Designing a minibinder for PTS sugar transporter subunit IIA

The starting design is a 63-residue minibinder whose two helices, joined by a loop, lie against a mostly helical face of PTS sugar transporter subunit IIA from Bacillaceae. All structures and binding outcomes here are computed, not measured.

Target: MMTALILAGHDQFPEGLKHTGEFISGSEAGVEICPLHSEESTDTYKEKLLSTINQMDEDAPVIVLCDLIGGTPFKAALEIARSTKKQVRIIAGINLPGLLTGIMLKDSLSVDELVKEIIKETQDSVKAF

Starting design: QPESIKEAIELFRIEFRKALRKIKAIVRRSGGKELSSEDKEKVLKLASEVRKFLHFFIEKLLQ

Here is the predicted structure of the unmutated complex.
Amino acid sequence: MMTALILAGHDQFPEGLKHTGEFISGSEAGVEICPLHSEESTDTYKEKLLSTINQMDEDAPVIVLCDLIGGTPFKAALEIARSTKKQVRIIAGINLPGLLTGIMLKDSLSVDELVKEIIKETQDSVKAF
Amino acid sequence: QPESIKEAIELFRIEFRKALRKIKAIVRRSGGKELSSEDKEKVLKLASEVRKFLHFFIEKLLQ
């Protein structure tokens, strides 16, 4: 069972989070990025995200990890998930601990189990001092 | 035990990579099939221990 992870977000967020995730994990994490640049139209971005999803293994479920709920990357992912036969799940508000959990467990769990673990760690990692 | 946050982060990276290698070995042993309940529990425990590792050392340093 192998789940694909795509970071979809604004500007430098996907590259920055991927880079730090790889710094920690030291592995070929298999995390793809699909950044929205300020000059891109919604339609151009949606086609870019669809292309990225279609480059994944045909039978692999996909989790799209978004920065902001309601943002263009999030909305594009929702539209694609509704129109594709591929299993696509969307998480908005991802952080570095959530990404690291995804990297660690993406080949061990079903896509729905993995979504639950990523959400749990994303939420549990936020602490005030 | 680490004496600074920098040392704690470096130790976390080492432990993360060790856990990841163990998890990948378990997954490869399954031959692409769904993990048994026992192996799934082992994977989840490895992941949980690594996450708690950093928290424990940072809390100690902040006291």

The binder's first helix covers target Phe23, Ile24, Leu100 and Met104, while its second reaches target Leu105, Glu113, Glu117 and Glu121. Each candidate mutates the baseline, the best binder so far, and is compared with it.

Problem. Binder Phe16, in the first helix, contacts target Ile24, Ser25, Leu100 and Met104; Arg51, in the second, forms a salt bridge with target Glu121. What does p.Phe16Leu/p.Arg51Val do?

Solution. The candidate is predicted to bind far worse, with no reliable placement. Losing aromatic bulk and a charge pair together may be too costly.

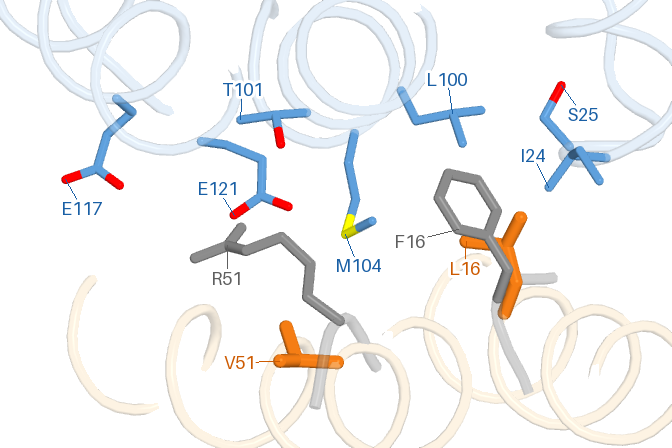
The p.Phe16Leu/p.Arg51Val candidate overlaid on the baseline pose, with old side chains gray, new ones orange and target residues, including Ile24, Met104 and Glu121, blue. In every panel, a dashed line is a polar contact in that particular model; only those that persist from model to model count as bonds in the text.

Problem. Binder Phe16 and Leu20 share target Met104, Lys24 has no steady partner, and loop residue Glu34 meets target Met1. How does p.Phe16Met/p.Leu20Phe/p.Lys24Leu/p.Glu34Ala fare?

Solution. Predicted binding is far worse, and the pose is uncertain. Moving the ring along the helix may spoil the fit around target Met104.

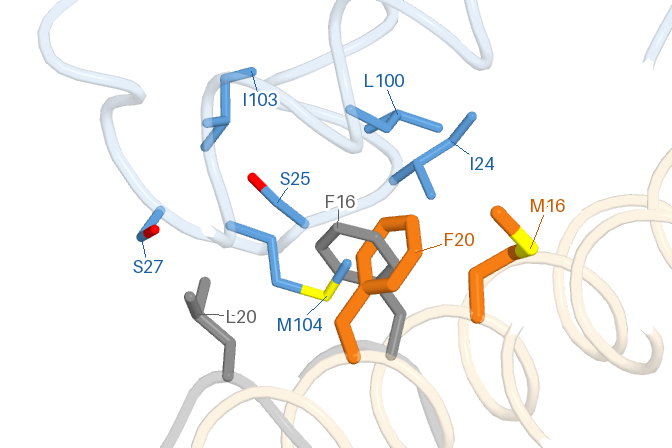
Mutations p.Phe16Met/p.Leu20Phe beside target Ile24, Leu100 and Met104.

Problem. In the binder's second helix, Lys40 pairs with target Glu113 and Val43 rests on target Ser108. What follows from p.Lys40Phe/p.Val43Ser?

Solution. It is predicted to bind worse. Phe40 lies against target Leu109 and Glu113, and Ser43 hydrogen-bonds to target Ser108, probably too little to repay the lost salt bridge.

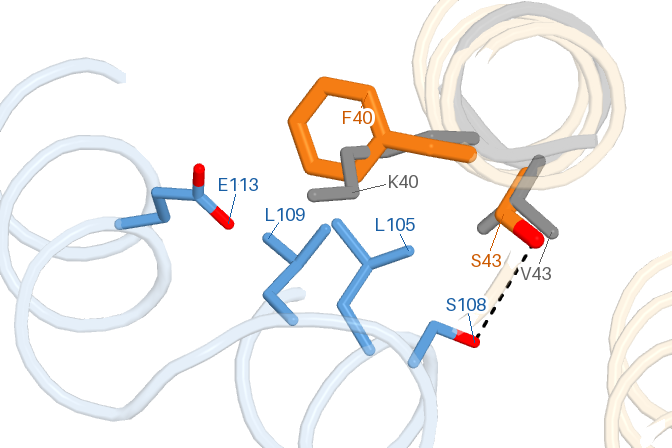
Mutations p.Lys40Phe/p.Val43Ser near target Ser108, Leu109 and Glu113.

Problem. Binder Phe16 covers a largely nonpolar patch, and Glu34 touches target Met1. What about p.Phe16Asn/p.Glu34Phe?

Solution. The model finds no dependable pose and predicts far worse binding. Asparagine's polar amide plausibly suits that patch poorly.

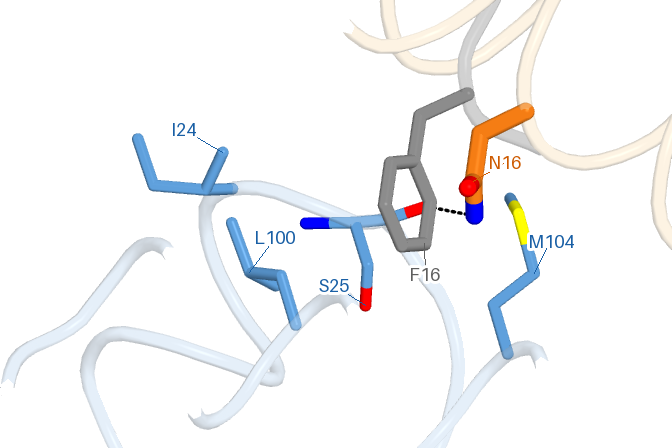
Mutation p.Phe16Asn facing target Ile24, Leu100 and Met104.

Problem. Binder Arg17 hydrogen-bonds to the backbone of target Phe23 and Ile24, while Leu35, Lys40 and Ala47 meet target Ser108, Glu113 and Leu105, respectively. How does p.Arg17Gly/p.Leu35Asn/p.Lys40Arg/p.Ala47Ile compare?

Solution. It is expected to bind far worse, with no settled position. Glycine removes the hydrogen-bonding side chain and tends to loosen helices, though any of these mutations could contribute.

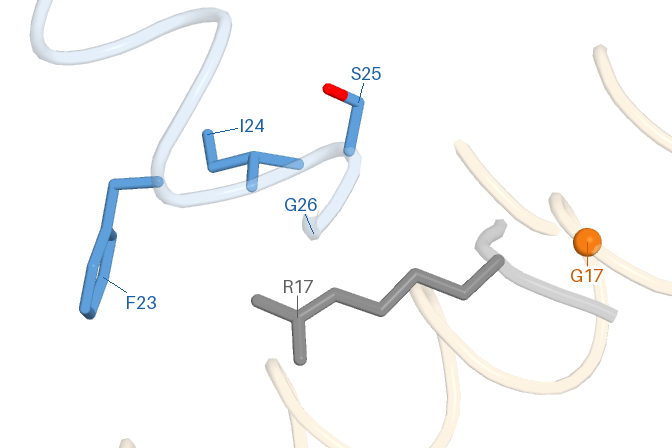
Mutation p.Arg17Gly beside target Phe23, Ile24 and Ser25.

Problem. Binder Phe12 and Phe16, a helical turn apart, both contact target Ile24 and Leu100. What happens with p.Phe12Glu/p.Phe16Gln?

Solution. Far worse binding is predicted, without a trustworthy pose. Burying a charge and an amide against hydrocarbon likely costs too much.

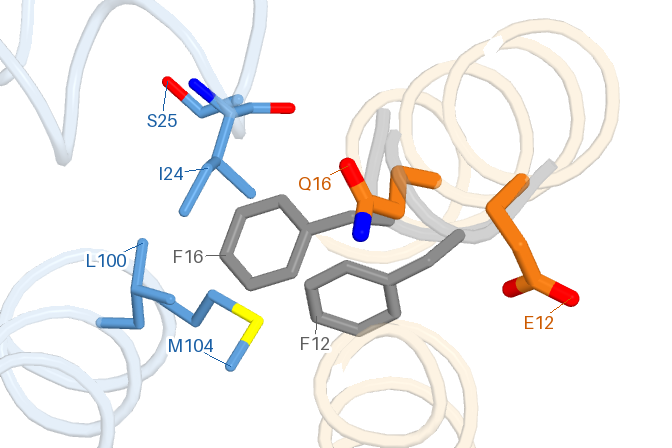
Mutations p.Phe12Glu/p.Phe16Gln near target Ile24 and Leu100.

Problem. With p.Phe12Ala/p.Phe16Leu, the same rings over target Ile24 and Leu100 become smaller nonpolar groups. What is the result?

Solution. This candidate is predicted to bind far worse and cannot be placed reliably. Size seems to matter here alongside nonpolar character.

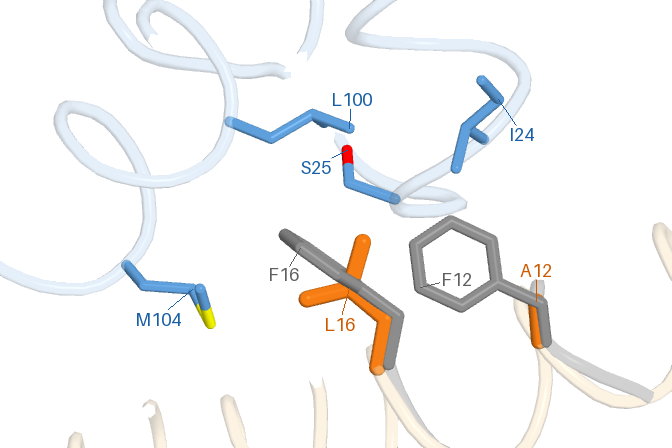
Mutations p.Phe12Ala/p.Phe16Leu near target Ile24, Leu100 and Met104.

Problem. Neither binder Ile5, in the first helix, nor Val50, in the second, touches the target consistently. What does p.Ile5Ala/p.Val50Ala do?

Solution. It is predicted to bind better and becomes the baseline. Ala5 stays clear, Ala50 grazes target Met104, and binder Ala47 now contacts that methionine too. Less bulk may let the second helix settle closer, although neither mutation is tested alone.

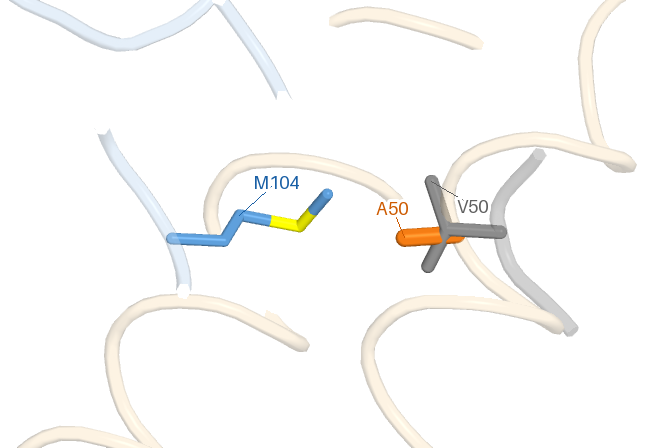
Mutation p.Val50Ala beside target Met104.

Problem. Binder Phe16 still spans its patch, and Arg51 now touches target Met104 while pairing with target Glu121. How does p.Phe16Val/p.Arg51Gln fare?

Solution. The prediction is far worse binding. Val16 reaches only target Ile24 and Ser25. Gln51 hydrogen-bonds to target Thr101, and binder His55 to target Glu121, but these apparently cannot offset the lost packing and salt bridge.

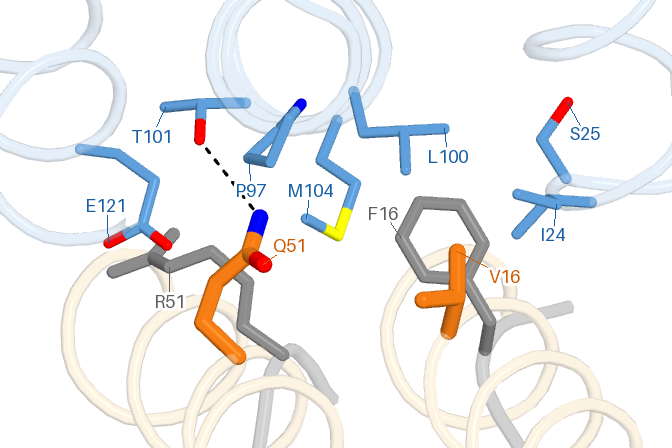
Mutations p.Phe16Val/p.Arg51Gln near target Ile24, Thr101 and Glu121.

Problem. Binder Ile9, Ile23, Leu35 and Lys40 contact target Phe23, Met104, Ser108 and Glu113, respectively. What comes of p.Ile9Ser/p.Ile23Glu/p.Leu35Tyr/p.Lys40Phe?

Solution. No convincing complex emerges, and predicted binding is far worse. Polar groups replace nonpolar contacts while a salt bridge disappears, so the cause may be shared.

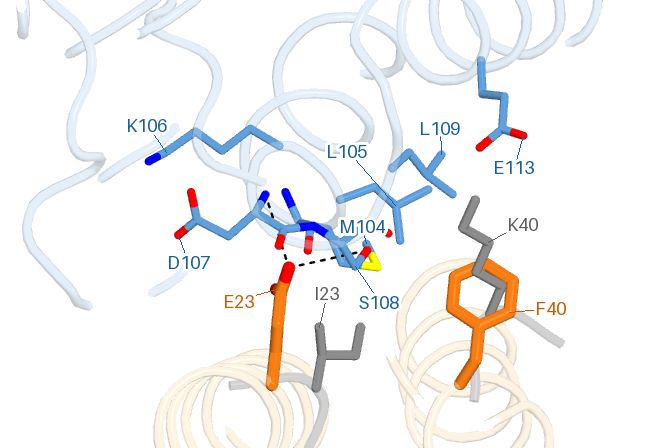
Mutations p.Ile23Glu/p.Lys40Phe near target Met104, Leu109 and Glu113.

Problem. Binder Ile9, Phe16 and Arg17 line the target's Phe23–Ser25 stretch, and Leu44, in the second helix, touches target Glu117. What about p.Ile9Tyr/p.Phe16Tyr/p.Arg17Pro/p.Leu44Ala?

Solution. It is predicted to bind far worse. Tyr16 hydrogen-bonds to the backbone of target Leu100, but Tyr9 and Ala44 lose contact. Binder Arg13 and position 17 lose their hydrogen bonds to the target backbone, and Lys40 its salt bridge. Proline may distort the first helix.

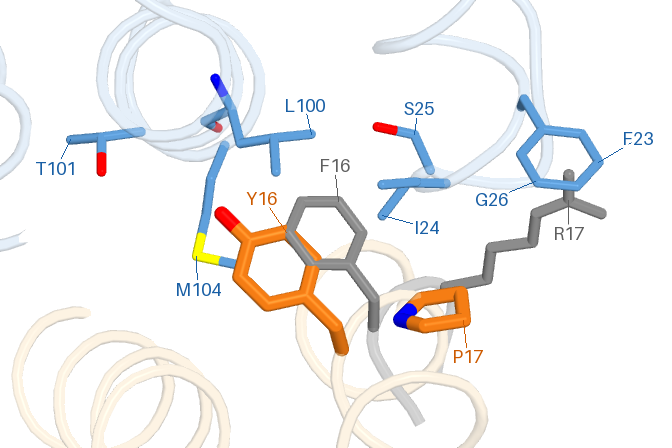
Mutations p.Phe16Tyr/p.Arg17Pro near target Phe23, Ile24 and Leu100.

Problem. Binder Phe16 covers target Ile24, Ser25, Leu100 and Met104, while nonpolar Leu44 faces acidic target Glu117. How does p.Phe16Val/p.Leu44Lys compare?

Solution. Predicted binding is about the same, so the baseline stays. Val16 loses target Leu100, while Lys44 contacts target Leu109 and forms a salt bridge with target Glu117. That pairing may compensate for the missing ring, which is evidently replaceable.

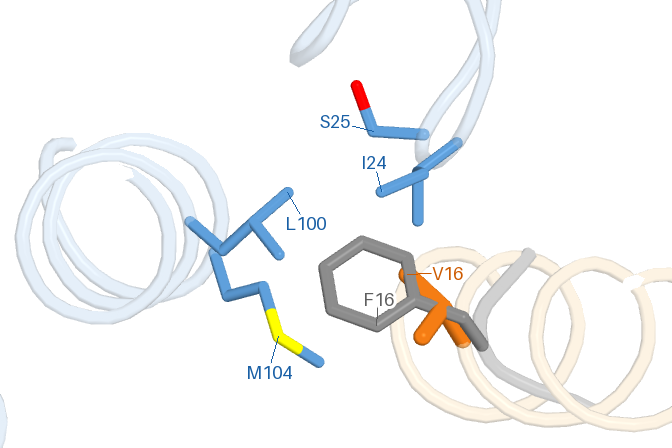
Mutation p.Phe16Val near target Ile24, Leu100 and Met104.

Problem. Binder Ile14, in the first helix, has no steady partner; Phe16 covers its patch, Leu44 meets target Glu117, and Arg51 pairs with target Glu121. What does p.Ile14Glu/p.Phe16Val/p.Leu44Lys/p.Arg51Gln do?

Solution. The combination is predicted to bind better and becomes the baseline. Val16 contacts target Ile24 and Ser25, Lys44 pairs with target Glu117, and Gln51 hydrogen-bonds to target Thr101 and the backbone of target Pro97. Glu14 makes no steady contact. Since p.Phe16Val/p.Arg51Gln fared badly before, the additions matter: Lys44 may supply a needed charge pair, and Glu14 may suit an exposed site.

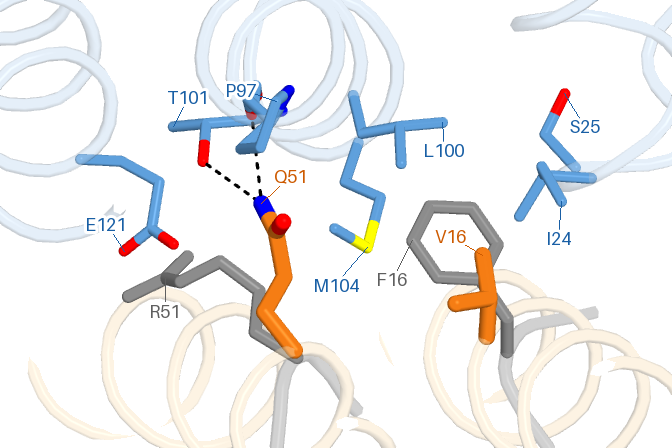
Mutations p.Phe16Val/p.Arg51Gln near target Ile24, Pro97 and Thr101.

Problem. Binder Arg13 hydrogen-bonds to the backbone of target Phe23, and Ile23 skims target Met104, Leu105 and Ser108. What follows from p.Arg13Lys/p.Ile23Phe?

Solution. Binding is predicted to be far worse, and the placement is unresolved. Lysine may not reproduce arginine's hydrogen-bond geometry, or the new ring may crowd the interface.

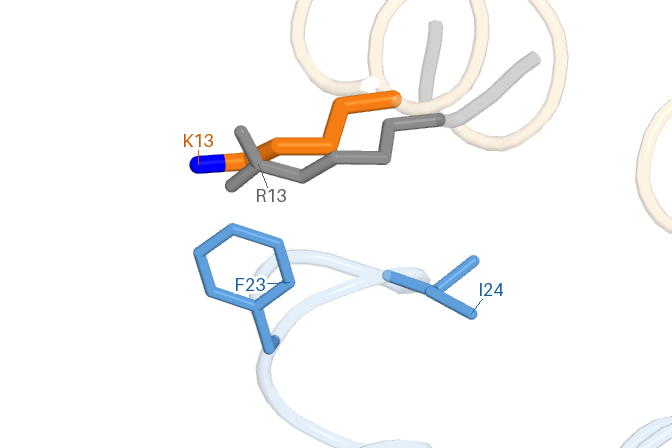
Mutation p.Arg13Lys beside target Phe23 and Ile24.

Problem. Binder Ala8 and Glu15, both in the first helix, lack steady target contacts. How does p.Ala8Leu/p.Glu15Lys fare?

Solution. The candidate is predicted to bind better and is carried forward as the baseline. Neither new residue engages the target, though binder His55 gains target Ser125 and Lys127, and Arg17 loses target Gly26. The contacts do not clearly explain the gain.

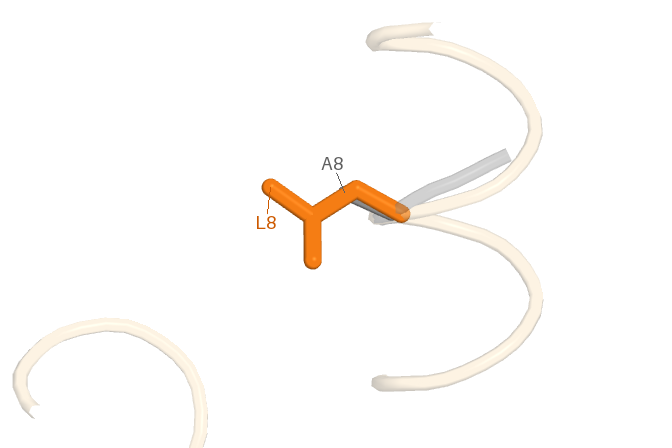
Mutation p.Ala8Leu, with no target residue close enough to be drawn.

Problem. Late in the binder's second helix, His55 rests on target Ser125 and Lys127, and Ile58 brushes target Phe129. What about p.His55Phe/p.Ile58Tyr?

Solution. Worse binding is predicted. Phe55 keeps only target Lys127, Tyr58 has no steady partner, and binder Val27 loses target Asp107. The larger rings may fit this mostly polar edge poorly.

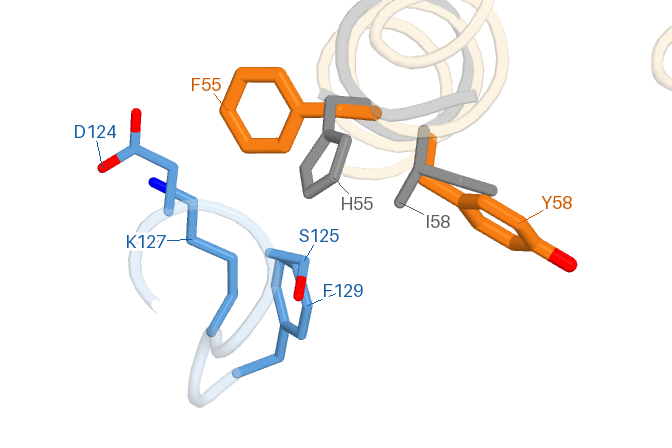
Mutations p.His55Phe/p.Ile58Tyr near target Ser125, Lys127 and Phe129.

Problem. Binder Phe12 covers target Ile24 and Leu100, Ile23 skims target Met104, loop residue Gly32 grazes target Met1, and Gln51 hydrogen-bonds to target Pro97 and Thr101. What happens with p.Phe12Glu/p.Ile23Thr/p.Gly32Glu/p.Gln51Glu?

Solution. It is predicted to bind far worse, with no credible pose. Glu12 would put charge on a nonpolar patch, while Glu51 could not donate to a backbone carbonyl and might repel target Glu121.

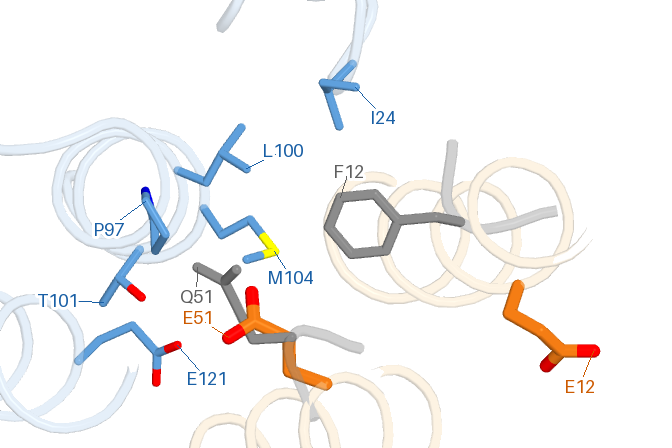
Mutations p.Phe12Glu/p.Gln51Glu overlaid on the baseline pose, near target Ile24, Pro97 and Glu121.

Problem. Binder Phe12 lies on target Ile24 and Leu100, and Arg17 hydrogen-bonds to the backbone of target Phe23 and Ile24. How does p.Phe12Glu/p.Arg17Lys compare?

Solution. The model predicts far worse binding. Glu12 loses contact, Lys17 touches target Ser25 and Gly26 without those hydrogen bonds, and binder His55 loses its partners. Both nonpolar cover and backbone bonding probably matter.

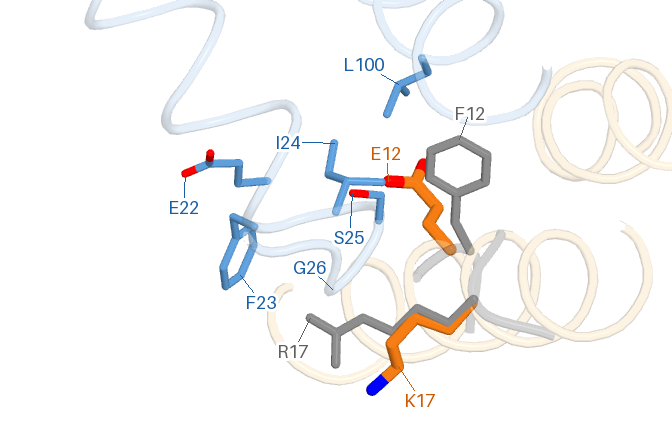
Mutations p.Phe12Glu/p.Arg17Lys near target Phe23, Ile24 and Leu100.

Problem. Flanking the binder's loop, Val27 contacts target Asp107 and Ser108, and Val43 contacts target Leu105 and Ser108. What does p.Val27Arg/p.Val43Tyr do?

Solution. Predicted binding is far worse, and the pose is uncertain. The space around target Ser108 may be too tight for these large side chains.

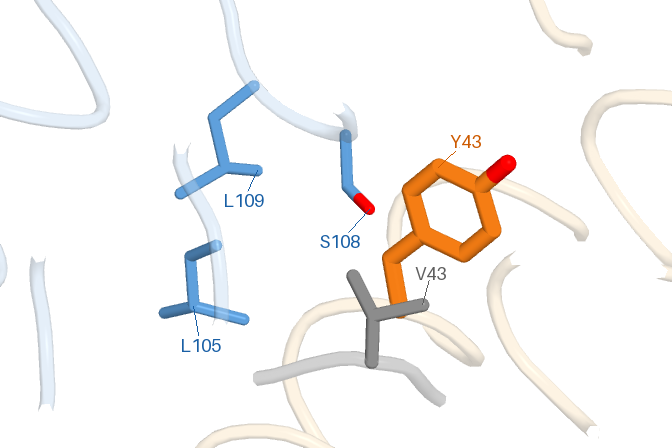
Mutation p.Val43Tyr near target Leu105, Ser108 and Leu109.

The best design overall carries p.Ile5Ala/p.Ala8Leu/p.Ile14Glu/p.Glu15Lys/p.Phe16Val/p.Leu44Lys/p.Val50Ala/p.Arg51Gln. It has a confidently modelled interface and is predicted to bind far better than the start.

Final design: QPESAKELIELFREKVRKALRKIKAIVRRSGGKELSSEDKEKVKKLASEAQKFLHFFIEKLLQ

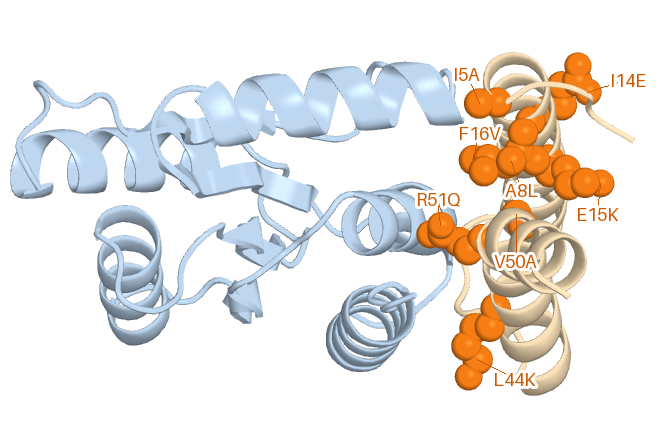
The whole final complex, target pale blue and binder pale orange, with side chains that differ from the start as orange spheres.

Against this target, the predictions favor a large nonpolar residue at binder position 12, over target Ile24 and Leu100, and arginines at 13 and 17 to hydrogen-bond with the target backbone around Phe23. Binder position 16 accepts phenylalanine, or valine when accompanied by Lys44. Binder Leu20 and compact Val27, Val43 and Ala47 cover the target's Met104–Ser108 stretch, with a small Ala50 alongside.

They also favor binder lysines at 40 and 44, opposite target Glu113 and Glu117, and, in that setting, a neutral glutamine at 51 for target Pro97 and Thr101. They disfavor charge on the nonpolar patch, glycine or proline at binder position 17, bulk around target Ser108, and larger rings at binder positions 55 and 58. Because every candidate combines mutations, these preferences are inferred from combinations.